Here is a small designed protein docked on a target, followed by changes to it, each posed as a question to guess at before reading on. The target is an anti-sigma factor antagonist from Anaerolineae, a class of bacteria; proteins of this family help switch bacterial genes on and off.

Target sequence: MAAKHPEVKLRYQADIAIIDLQGEINASADEILKPAYVEAVATNPKAVLLNMTDVEYITSTGMAILVELLAQAYQANRPLAACGLSSHYQEVFQIIRMTDYMQIFADEASALSKL
Starting binder sequence: NRRREAREIIRELLEFILREIIEVMIEIEEEEGEGDEERRRIKEELFRILMELFIELFEMYEEMEREENQ

This is the structural model for those sequences.
Amino acid sequence: MAAKHPEVKLRYQADIAIIDLQGEINASADEILKPAYVEAVATNPKAVLLNMTDVEYITSTGMAILVELLAQAYQANRPLAACGLSSHYQEVFQIIRMTDYMQIFADEASALSKL
Amino acid sequence: NRRREAREIIRELLEFILREIIEVMIEIEEEEGEGDEERRRIKEELFRILMELFIELFEMYEEMEREENQ
């Protein structure tokens, strides 16, 4: 049975910390995504990549939590990137100018080759 | 048309609020080093308000997009 809460997994490749997100990003992400980010940056990676390939939906609260995480990364001069966004969310990130503060990539392979 | 213009205004507000959230986060982290507890508290309250505004405006933006595409 599919759950509506997000799930996260932390991986590392080429000195990049990859956070795999899946499901719906909503208010519960605050309890799951923040600890994953803290763990990810503890190894001092050159960037953190949010892999959103399996993200089905982002609520308005979920989007605000992503913005908060972006602000934390930007303040700390830690590159934060995303990949695998649906075309809708790619457009949203661009038109509200989140892309002024983070890079977005079509997929993980593209992100790893360019980060 | 009027609905498209209203949605564009909301988009501009979202862009502005996003920038303000980032700036306030930077200010909060700088304030911790100075030890001025009252100024930090005021900025943390501002951050919370900006986050709440972002949530409401983003929901409105997405709702208006769905209505426009009907």

The binder is a 70-residue minibinder that lays two helices against the target. They cover two helical stretches, one from about Ser60 to Gln75 and one from about His88 to Tyr101, with Tyr57 and Arg97 in nearby loops. In the middle sit the binder's Leu18, Ile21 and Ile22 from helix 1 and Phe54, Ile55 and Phe58 from helix 2, resting on target residues such as Met63, Ala64, Val67, Ala71, Val92 and Ile96. Around this oily core are polar contacts: the side chain of binder Arg11 hydrogen-bonds to the backbone of target Ile95, and binder Glu62 hydrogen-bonds to target His88. Binder Glu65 lies near target Glu91, which carries the same charge.

Nothing here is measured: the structures are predicted, and each effect on binding is a computed judgement, based on how a structure prediction model rates the interface. Each round changes the best design so far, called the reference. When two replacements arrive together, the result belongs to the pair.

Q: In helix 1, Leu18 touches target Val67, Met98 and Tyr101; in helix 2, Met51 lies on Ala64 and Glu68. Would the L18I/M51A variant be predicted to bind the target better or worse than the reference?

A: Worse than the reference, by prediction, so the starting design stays. Ile18 keeps Val67 and Tyr101 but trades Met98 for Ile96, while Ala51 only grazes Ala64. The likely reason is size: alanine is too small to replace methionine's contacts, though the pair doesn't prove it.

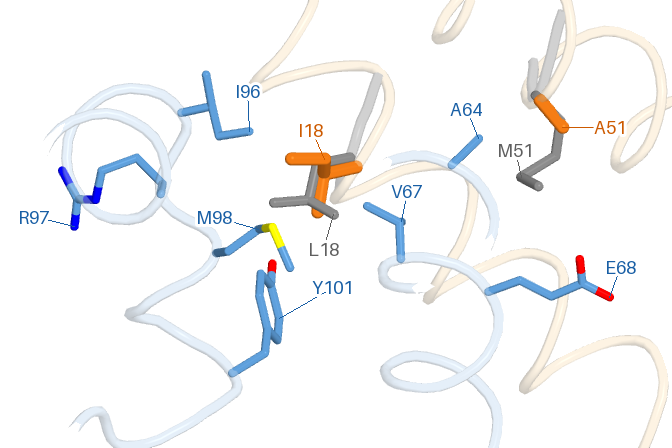
L18I and M51A near target Ala64, Val67, Glu68, Ile96, Arg97, Met98 and Tyr101, with old side chains gray, new ones orange and target residues blue. In every panel, a dashed line is a polar contact in that particular model; the text follows the consensus of the predictions, so the two can differ.

Q: On helix 2, Ile55 nestles against target Ser60, Thr61 and Ala64, and Phe58 against Ser60, Met63 and Val92. Does I55E/F58Q strengthen how the binder is predicted to hold onto the target?

A: No, predicted binding gets much weaker, and the reference is unchanged. The binder is placed differently, and neither Glu55 nor Gln58 keeps a lasting contact. A charged and a polar side chain probably fit poorly where two nonpolar ones sat.

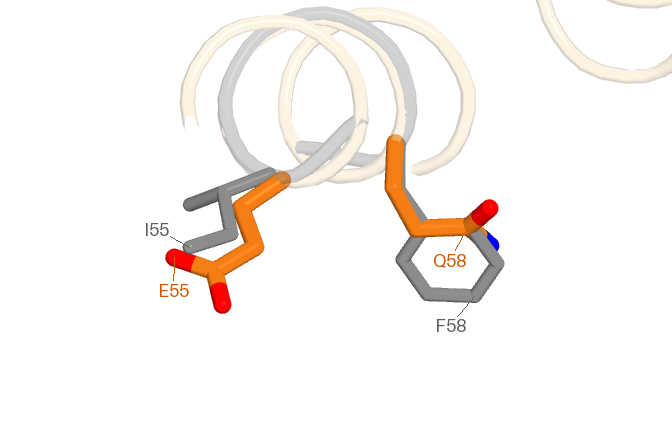
I55E and F58Q, with the old binder laid onto the new pose; no target residue is close enough to be drawn.

Q: Glu15, on helix 1, touches target Ile96 and Arg97, and Met51 still covers Ala64 and Glu68. I'd welcome your opinion on whether E15Q/M51L pushes the predicted affinity of the binder up or down.

A: Up, by prediction, and this variant becomes the reference. The Gln15 side chain now hydrogen-bonds to the backbone of Ile95 and keeps both older contacts, while Leu51 keeps Glu68 but not Ala64. Elsewhere, Glu59 gains Ser60, Arg11 and Glu62 lose their hydrogen bonds, and Glu65 is no longer close to Glu91. Relief from that like-charge pairing may help, but the contacts show losses as well as gains.

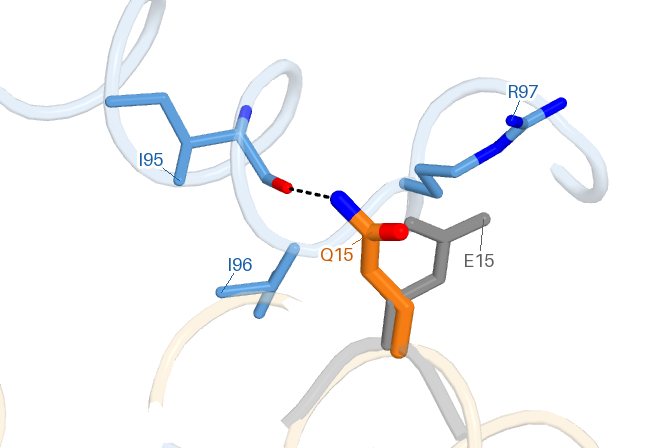
E15Q near target Ile95, Ile96 and Arg97.

Q: Ile22 sits mid-helix 1 among target Leu70, Ala71, Tyr74 and Tyr101; Tyr61, on helix 2, leans on Ile95. Say what I22P/Y61Q is predicted to do to the interaction with the target.

A: It loosens the predicted interaction severely, and the reference holds its place. The model no longer settles on a trustworthy placement, so no new contacts can be read. Proline tends to break helices, which is a likely cause in the middle of one.

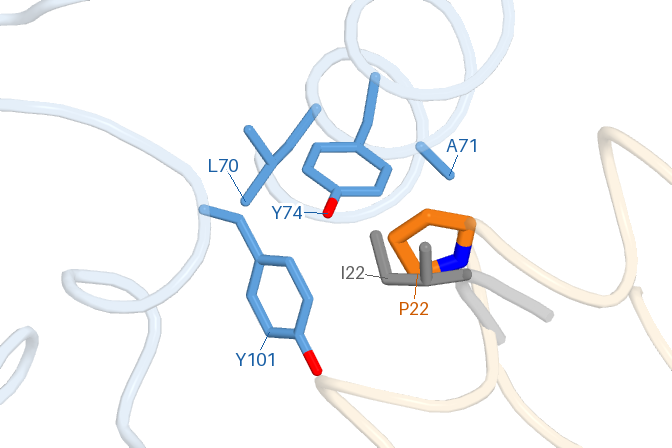
I22P, with the variant laid onto the earlier design's pose, near target Leu70, Ala71, Tyr74 and Tyr101.

Q: On helix 2, Glu59 both touches and hydrogen-bonds to target Ser60, and Tyr61 rests on Ile95. Would the E59Q/Y61Q variant be predicted to bind better or worse than the reference?

A: Worse than the reference, by prediction, which therefore stays. Gln59 still touches Ser60 but without the hydrogen bond, and Gln61 merely skims Ile95 and Ile96. A polar amide probably suits those isoleucines less than tyrosine's ring does; how the loss divides between the two positions is unknown.

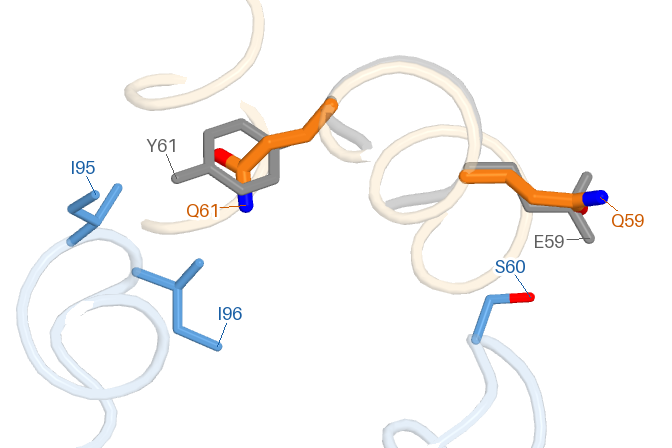
E59Q and Y61Q near target Ser60, Ile95 and Ile96.

Q: Ile22 again faces target Leu70, Ala71, Tyr74 and Tyr101, and Phe58 faces Ser60, Met63 and Val92. Does I22W/F58L strengthen the predicted hold on the target?

A: No, the predicted hold becomes far weaker, and the reference is kept. The binder takes up a different pose in which neither Trp22 nor Leu58 has a lasting contact. Tryptophan is much bulkier than isoleucine and may not fit the space, although leucine at 58 could also contribute.

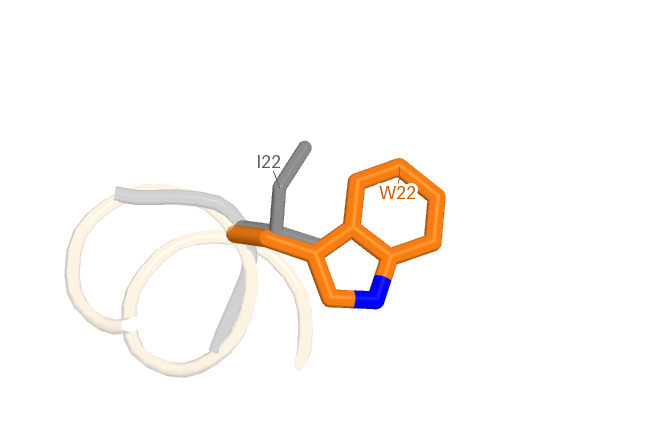
I22W, with the old binder laid onto the new pose; no target residue is close enough to be drawn.

Q: Phe54, on helix 2, is surrounded by target Met63, Ala64, Val67 and Ile96; Tyr61 lies against Ile95. I'd welcome your opinion on whether F54Y/Y61F pushes the predicted affinity up or down.

A: Down, and by a large margin in the prediction; the reference doesn't change. The pose shifts, and both new side chains lose their steady contacts. Tyr54 brings a polar hydroxyl into nonpolar surroundings, a plausible cause, but the round can't separate it from Y61F.

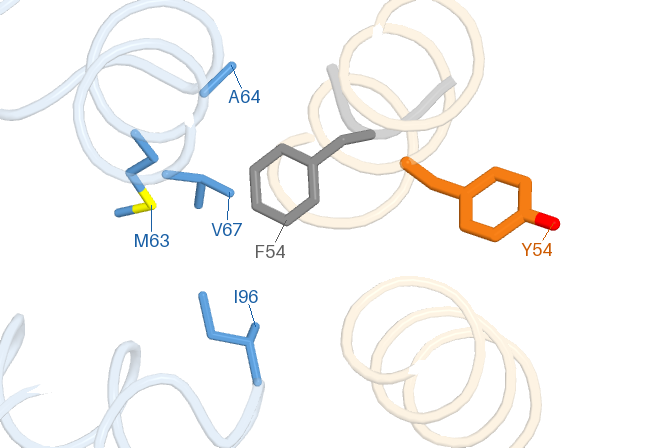
F54Y near target Met63, Ala64, Val67 and Ile96.

Q: Ile22 contacts target Leu70, Ala71, Tyr74 and Tyr101, and Glu59 contacts and hydrogen-bonds to Ser60. Say what I22S/E59D is predicted to do to the interaction.

A: It loosens the interaction greatly, according to the model, so the reference carries on. The placement becomes too uncertain to interpret contact by contact. Serine is small and polar, probably a poor filler for a spot lined by leucine, alanine and two tyrosines.

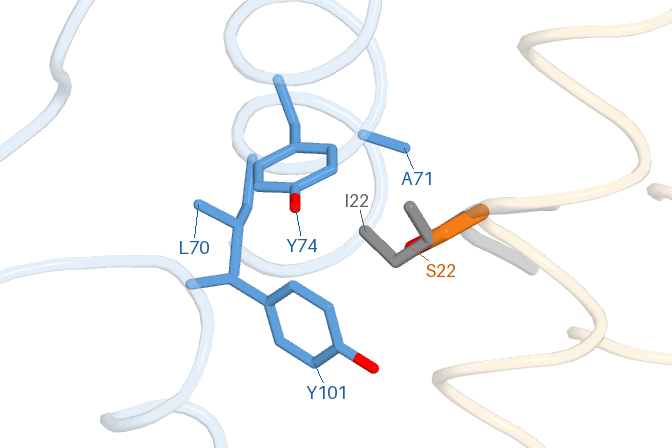
I22S, with the variant laid onto the earlier design's pose, near target Leu70, Ala71, Tyr74 and Tyr101.

Q: Ile21, on helix 1, touches target Val67, and Phe54 touches Met63, Ala64, Val67 and Ile96. Would the I21S/F54L variant be predicted to bind better or worse than the reference?

A: Far worse than the reference, by prediction, and the reference remains. Again the model gives no dependable placement. Both replacements remove nonpolar bulk from the center of the interface, which likely weakens it, though neither can be blamed alone.

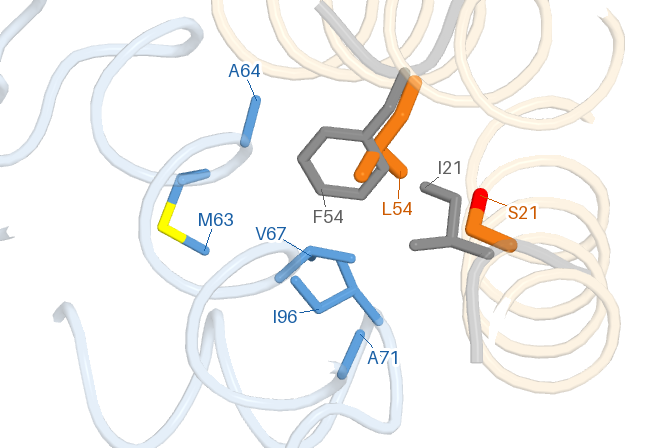
F54L and I21S near target Met63, Ala64, Val67, Ala71 and Ile96.

Q: Ile21 meets target Val67, while Glu62, on helix 2, just brushes Tyr57, Ile58 and Ser60. Does I21L/E62I strengthen the predicted hold on the target?

A: No, binding is predicted to get much weaker, and the reference stands. Yet Leu21 still meets Val67, and Leu51 even gains Ala64; only Ile62 drifts out of steady contact. Such small changes don't explain so large a fall.

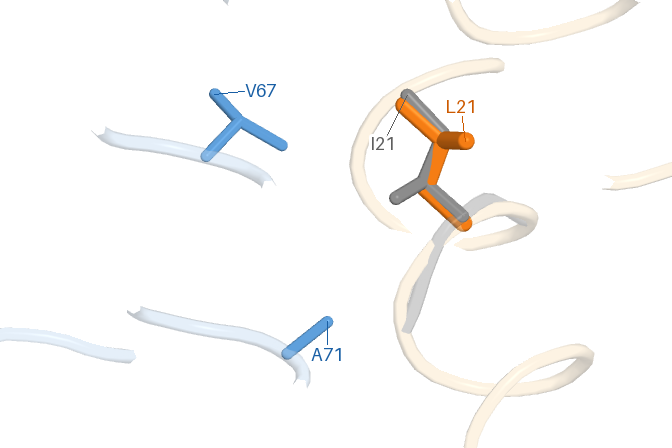
I21L near target Val67 and Ala71.

Q: Glu29, toward the end of helix 1, touches target Gln75, and Leu51, on helix 2, touches Glu68. I'd welcome your opinion on whether E29L/L51Y pushes the predicted affinity up or down.

A: Down, again by a large predicted step, leaving the reference in place. Leu29 reaches Gln72 and Gln75, and Tyr51 moves to Ala64. Nearby, Leu18 gains Ile96 and Met25 gains Glu68, but Met25 loses Gln75 and Phe54 loses Ile96. Tyrosine's extra bulk may disturb its neighbors, though the contacts don't settle it.

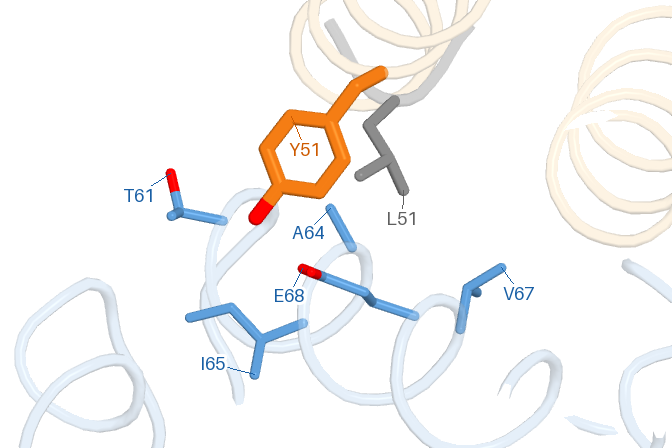
L51Y near target Thr61, Ala64, Ile65, Val67 and Glu68.

Q: The Gln15 side chain hydrogen-bonds to the backbone of target Ile95 and touches Ile96 and Arg97; Arg19, one turn along helix 1, only brushes Tyr101. Say what Q15D/R19I is predicted to do to the interaction.

A: It loosens the interaction heavily, in the model's view, and the reference is retained. No reliable placement emerges. Aspartate is shorter than glutamine and may not reach the same partners, but R19I could share the blame.

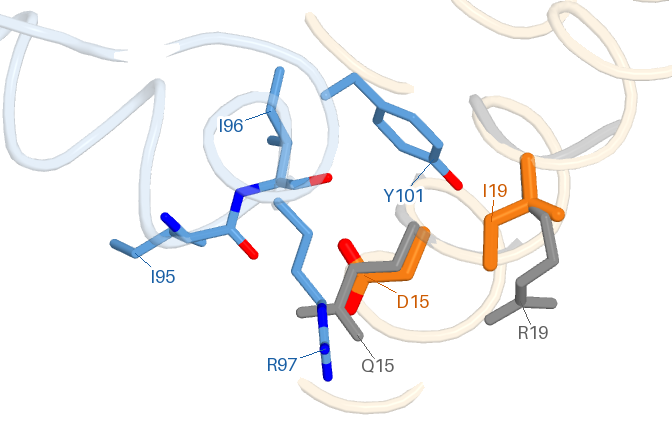
Q15D and R19I, with the variant laid onto the earlier design's pose, near target Ile95, Ile96, Arg97 and Tyr101.

Q: Gln15 holds the Ile95 backbone and touches Ile96 and Arg97, and Ile22 sits with target Leu70, Ala71, Tyr74 and Tyr101. Would the Q15W/I22L variant be predicted to bind better or worse than the reference?

A: Far worse than the reference, by prediction, so nothing is carried forward. The placement is too uncertain to yield contacts. Leucine is close to isoleucine in size and character, so the bulky Trp15 is the likelier suspect, but that is only an inference.

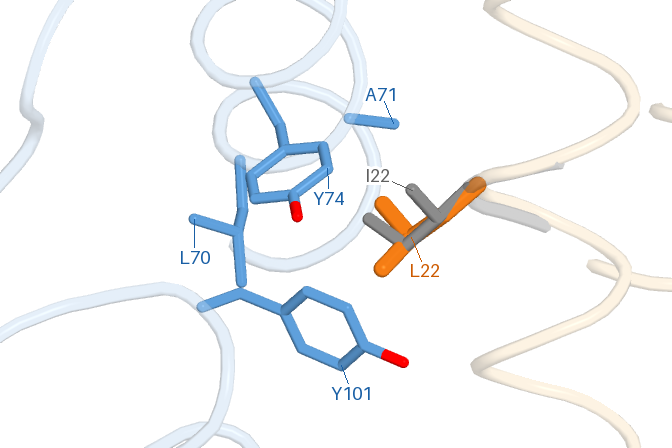
I22L, with the variant laid onto the earlier design's pose, near target Leu70, Ala71, Tyr74 and Tyr101.

Q: The same two positions, with the same contacts in the reference, now receive arginine and methionine. Does Q15R/I22M strengthen the predicted hold on the target?

A: Yes, it strengthens predicted binding, and this variant is the new reference. The Arg15 side chain keeps the hydrogen bond to the Ile95 backbone and both neighbors, and Met22 keeps all four of its partners. Long side chains evidently can serve here, but unchanged contacts don't explain the gain.

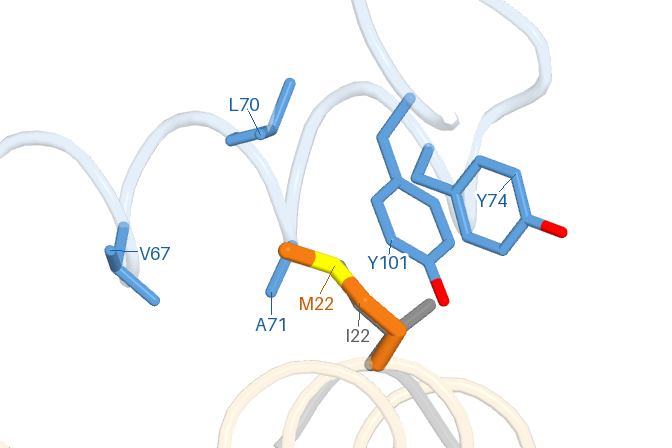
I22M near target Val67, Leu70, Ala71, Tyr74 and Tyr101.

Q: Glu31, on helix 1, and Glu65, on helix 2, both lack steady contact with the target. I'd welcome your opinion on whether E31A/E65V pushes the predicted affinity up or down.

A: Up, by prediction, and the reference moves to this variant. Ala31 still touches nothing, while Val65 brushes target His88. Glu62 regains a hydrogen bond to His88, and Glu59 no longer packs against Ser60. That hydrogen bond may help, but the contacts don't show which replacement matters.

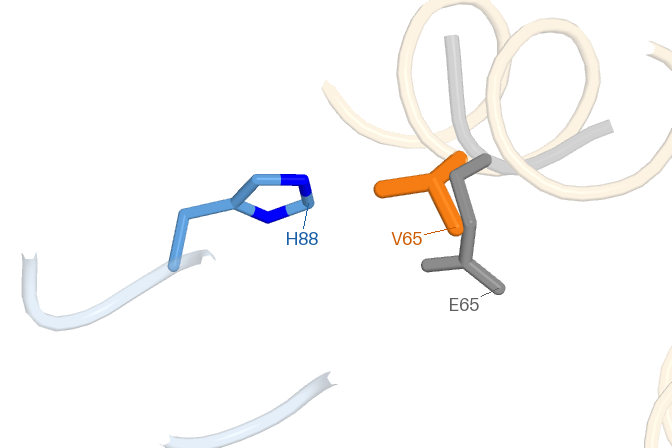
E65V near target His88.

Q: On helix 1, Met25 spans target Ala71, Gln72 and Gln75, and Glu29 touches Gln75. Say what M25R/E29A is predicted to do to the interaction.

A: Nothing notable; the predicted interaction holds, and the reference is kept. Arg25 retains Ala71 and Gln75 but not Gln72, and Ala29 still touches Gln75. Arginine is long and polar, so it can plausibly sit beside glutamines.

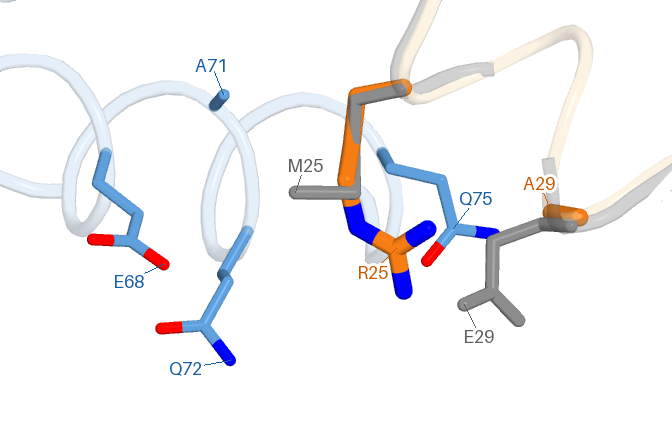
M25R and E29A near target Glu68, Ala71, Gln72 and Gln75.

Q: Arg11, near the start of helix 1, rests on target Ile95, and Glu38, on helix 2, has no steady contact. Would the R11I/E38A variant be predicted to bind better or worse than the reference?

A: Neither; about the same, by prediction, so the reference stays. Ile11 still rests on Ile95, and Ala38 remains without contact. A nonpolar side chain against isoleucine is a reasonable substitute here.

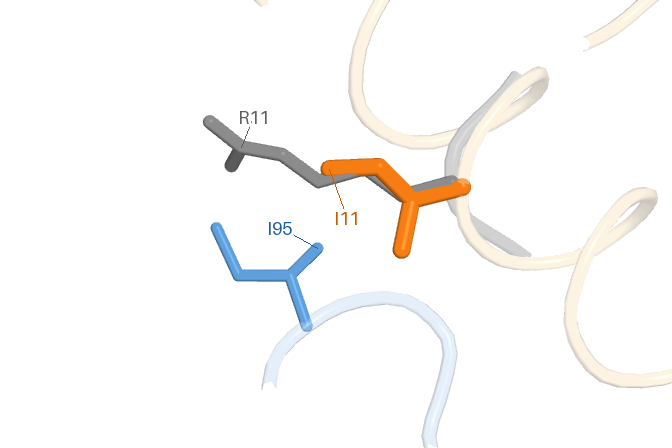
R11I near target Ile95.

Q: Met25 covers target Ala71, Gln72 and Gln75, and Ile55 covers Ser60, Thr61 and Ala64. Does M25R/I55A strengthen the predicted hold on the target?

A: No, predicted binding stays roughly where it was, and so does the reference. Arg25 keeps all three partners. Ala55 keeps only Ser60, and Phe54 lets go of Ala64, while Leu51 gains Val67. That gain may offset some of the loss.

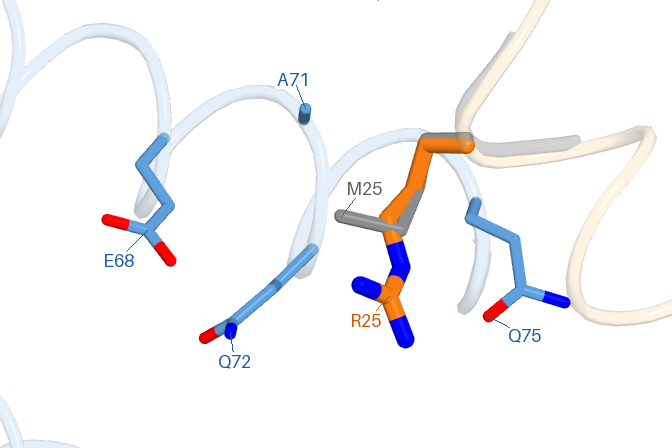
M25R near target Glu68, Ala71, Gln72 and Gln75.

Q: Ile55 touches target Ser60, Thr61 and Ala64, and Phe58 touches Ser60, Met63 and Val92. I'd welcome your opinion on whether I55A/F58I pushes the predicted affinity up or down.

A: Neither direction, it seems, in the prediction, and the reference is unchanged. Ala55 keeps Ser60 alone; Ile58 keeps Ser60 and swaps Met63 and Val92 for Ile96, while Leu51 gains Ala64. Both new side chains are nonpolar, which probably helps the core tolerate them.

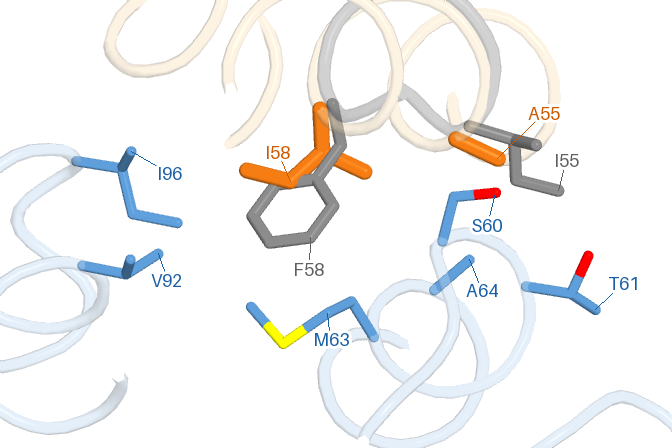
F58I and I55A near target Ser60, Thr61, Met63, Ala64, Val92 and Ile96.

The overall best is therefore the E31A/E65V variant. Against the starting design it carries E15R, I22M, E31A, M51L and E65V, and it is predicted to bind far better, with a confidently modelled interface.

Final binder sequence: NRRREAREIIRELLRFILREIMEVMIEIEEAEGEGDEERRRIKEELFRILLELFIELFEMYEEMVREENQ

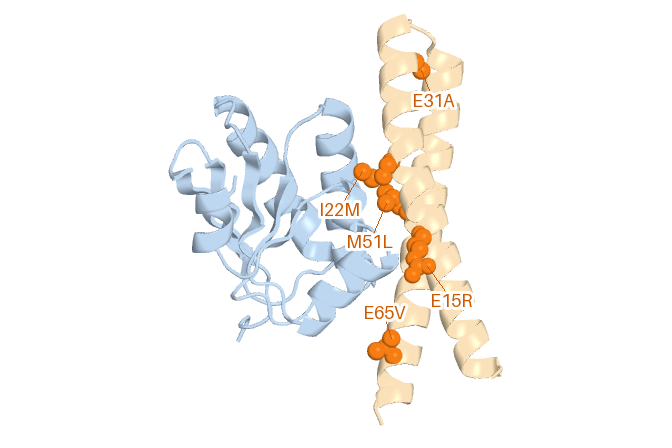
The whole final complex, target pale blue and binder pale orange, with the side chains that differ from the start as orange spheres.

What does this target want from a binder? The predictions favor a nonpolar core spread over two helices. Leu18, Ile21 and Met22 from the first, with Leu51, Phe54, Ile55 and Phe58 from the second, cover the target's surface from Ser60 to Tyr74 and across to Val92, Ile96 and Tyr101. Position 22 does well with isoleucine or methionine; proline, serine and tryptophan there all appear in pairs that fall far behind. Phenylalanine is the safest choice at 54, since the pairs with tyrosine or leucine fail badly. Positions 55 and 58 are more forgiving: alanine and isoleucine pass together, whereas glutamate and glutamine together do not. At 51, leucine sits in the best design, and the pairs with alanine or tyrosine do worse.

At the rim, position 15 favors a long side chain that can hydrogen-bond to the Ile95 backbone, as glutamine and arginine do; aspartate and tryptophan appear only in failing pairs. Glu59 and Glu62 are worth keeping for their hydrogen bonds to Ser60 and His88, though no round tests either alone. Positions 11 and 25 look flexible, accepting isoleucine and arginine respectively.

The things to avoid, then, are helix breakers, polar groups in the core, and abrupt changes of size there. Because every round changes two residues at once, these remain predicted leanings, best checked one replacement at a time.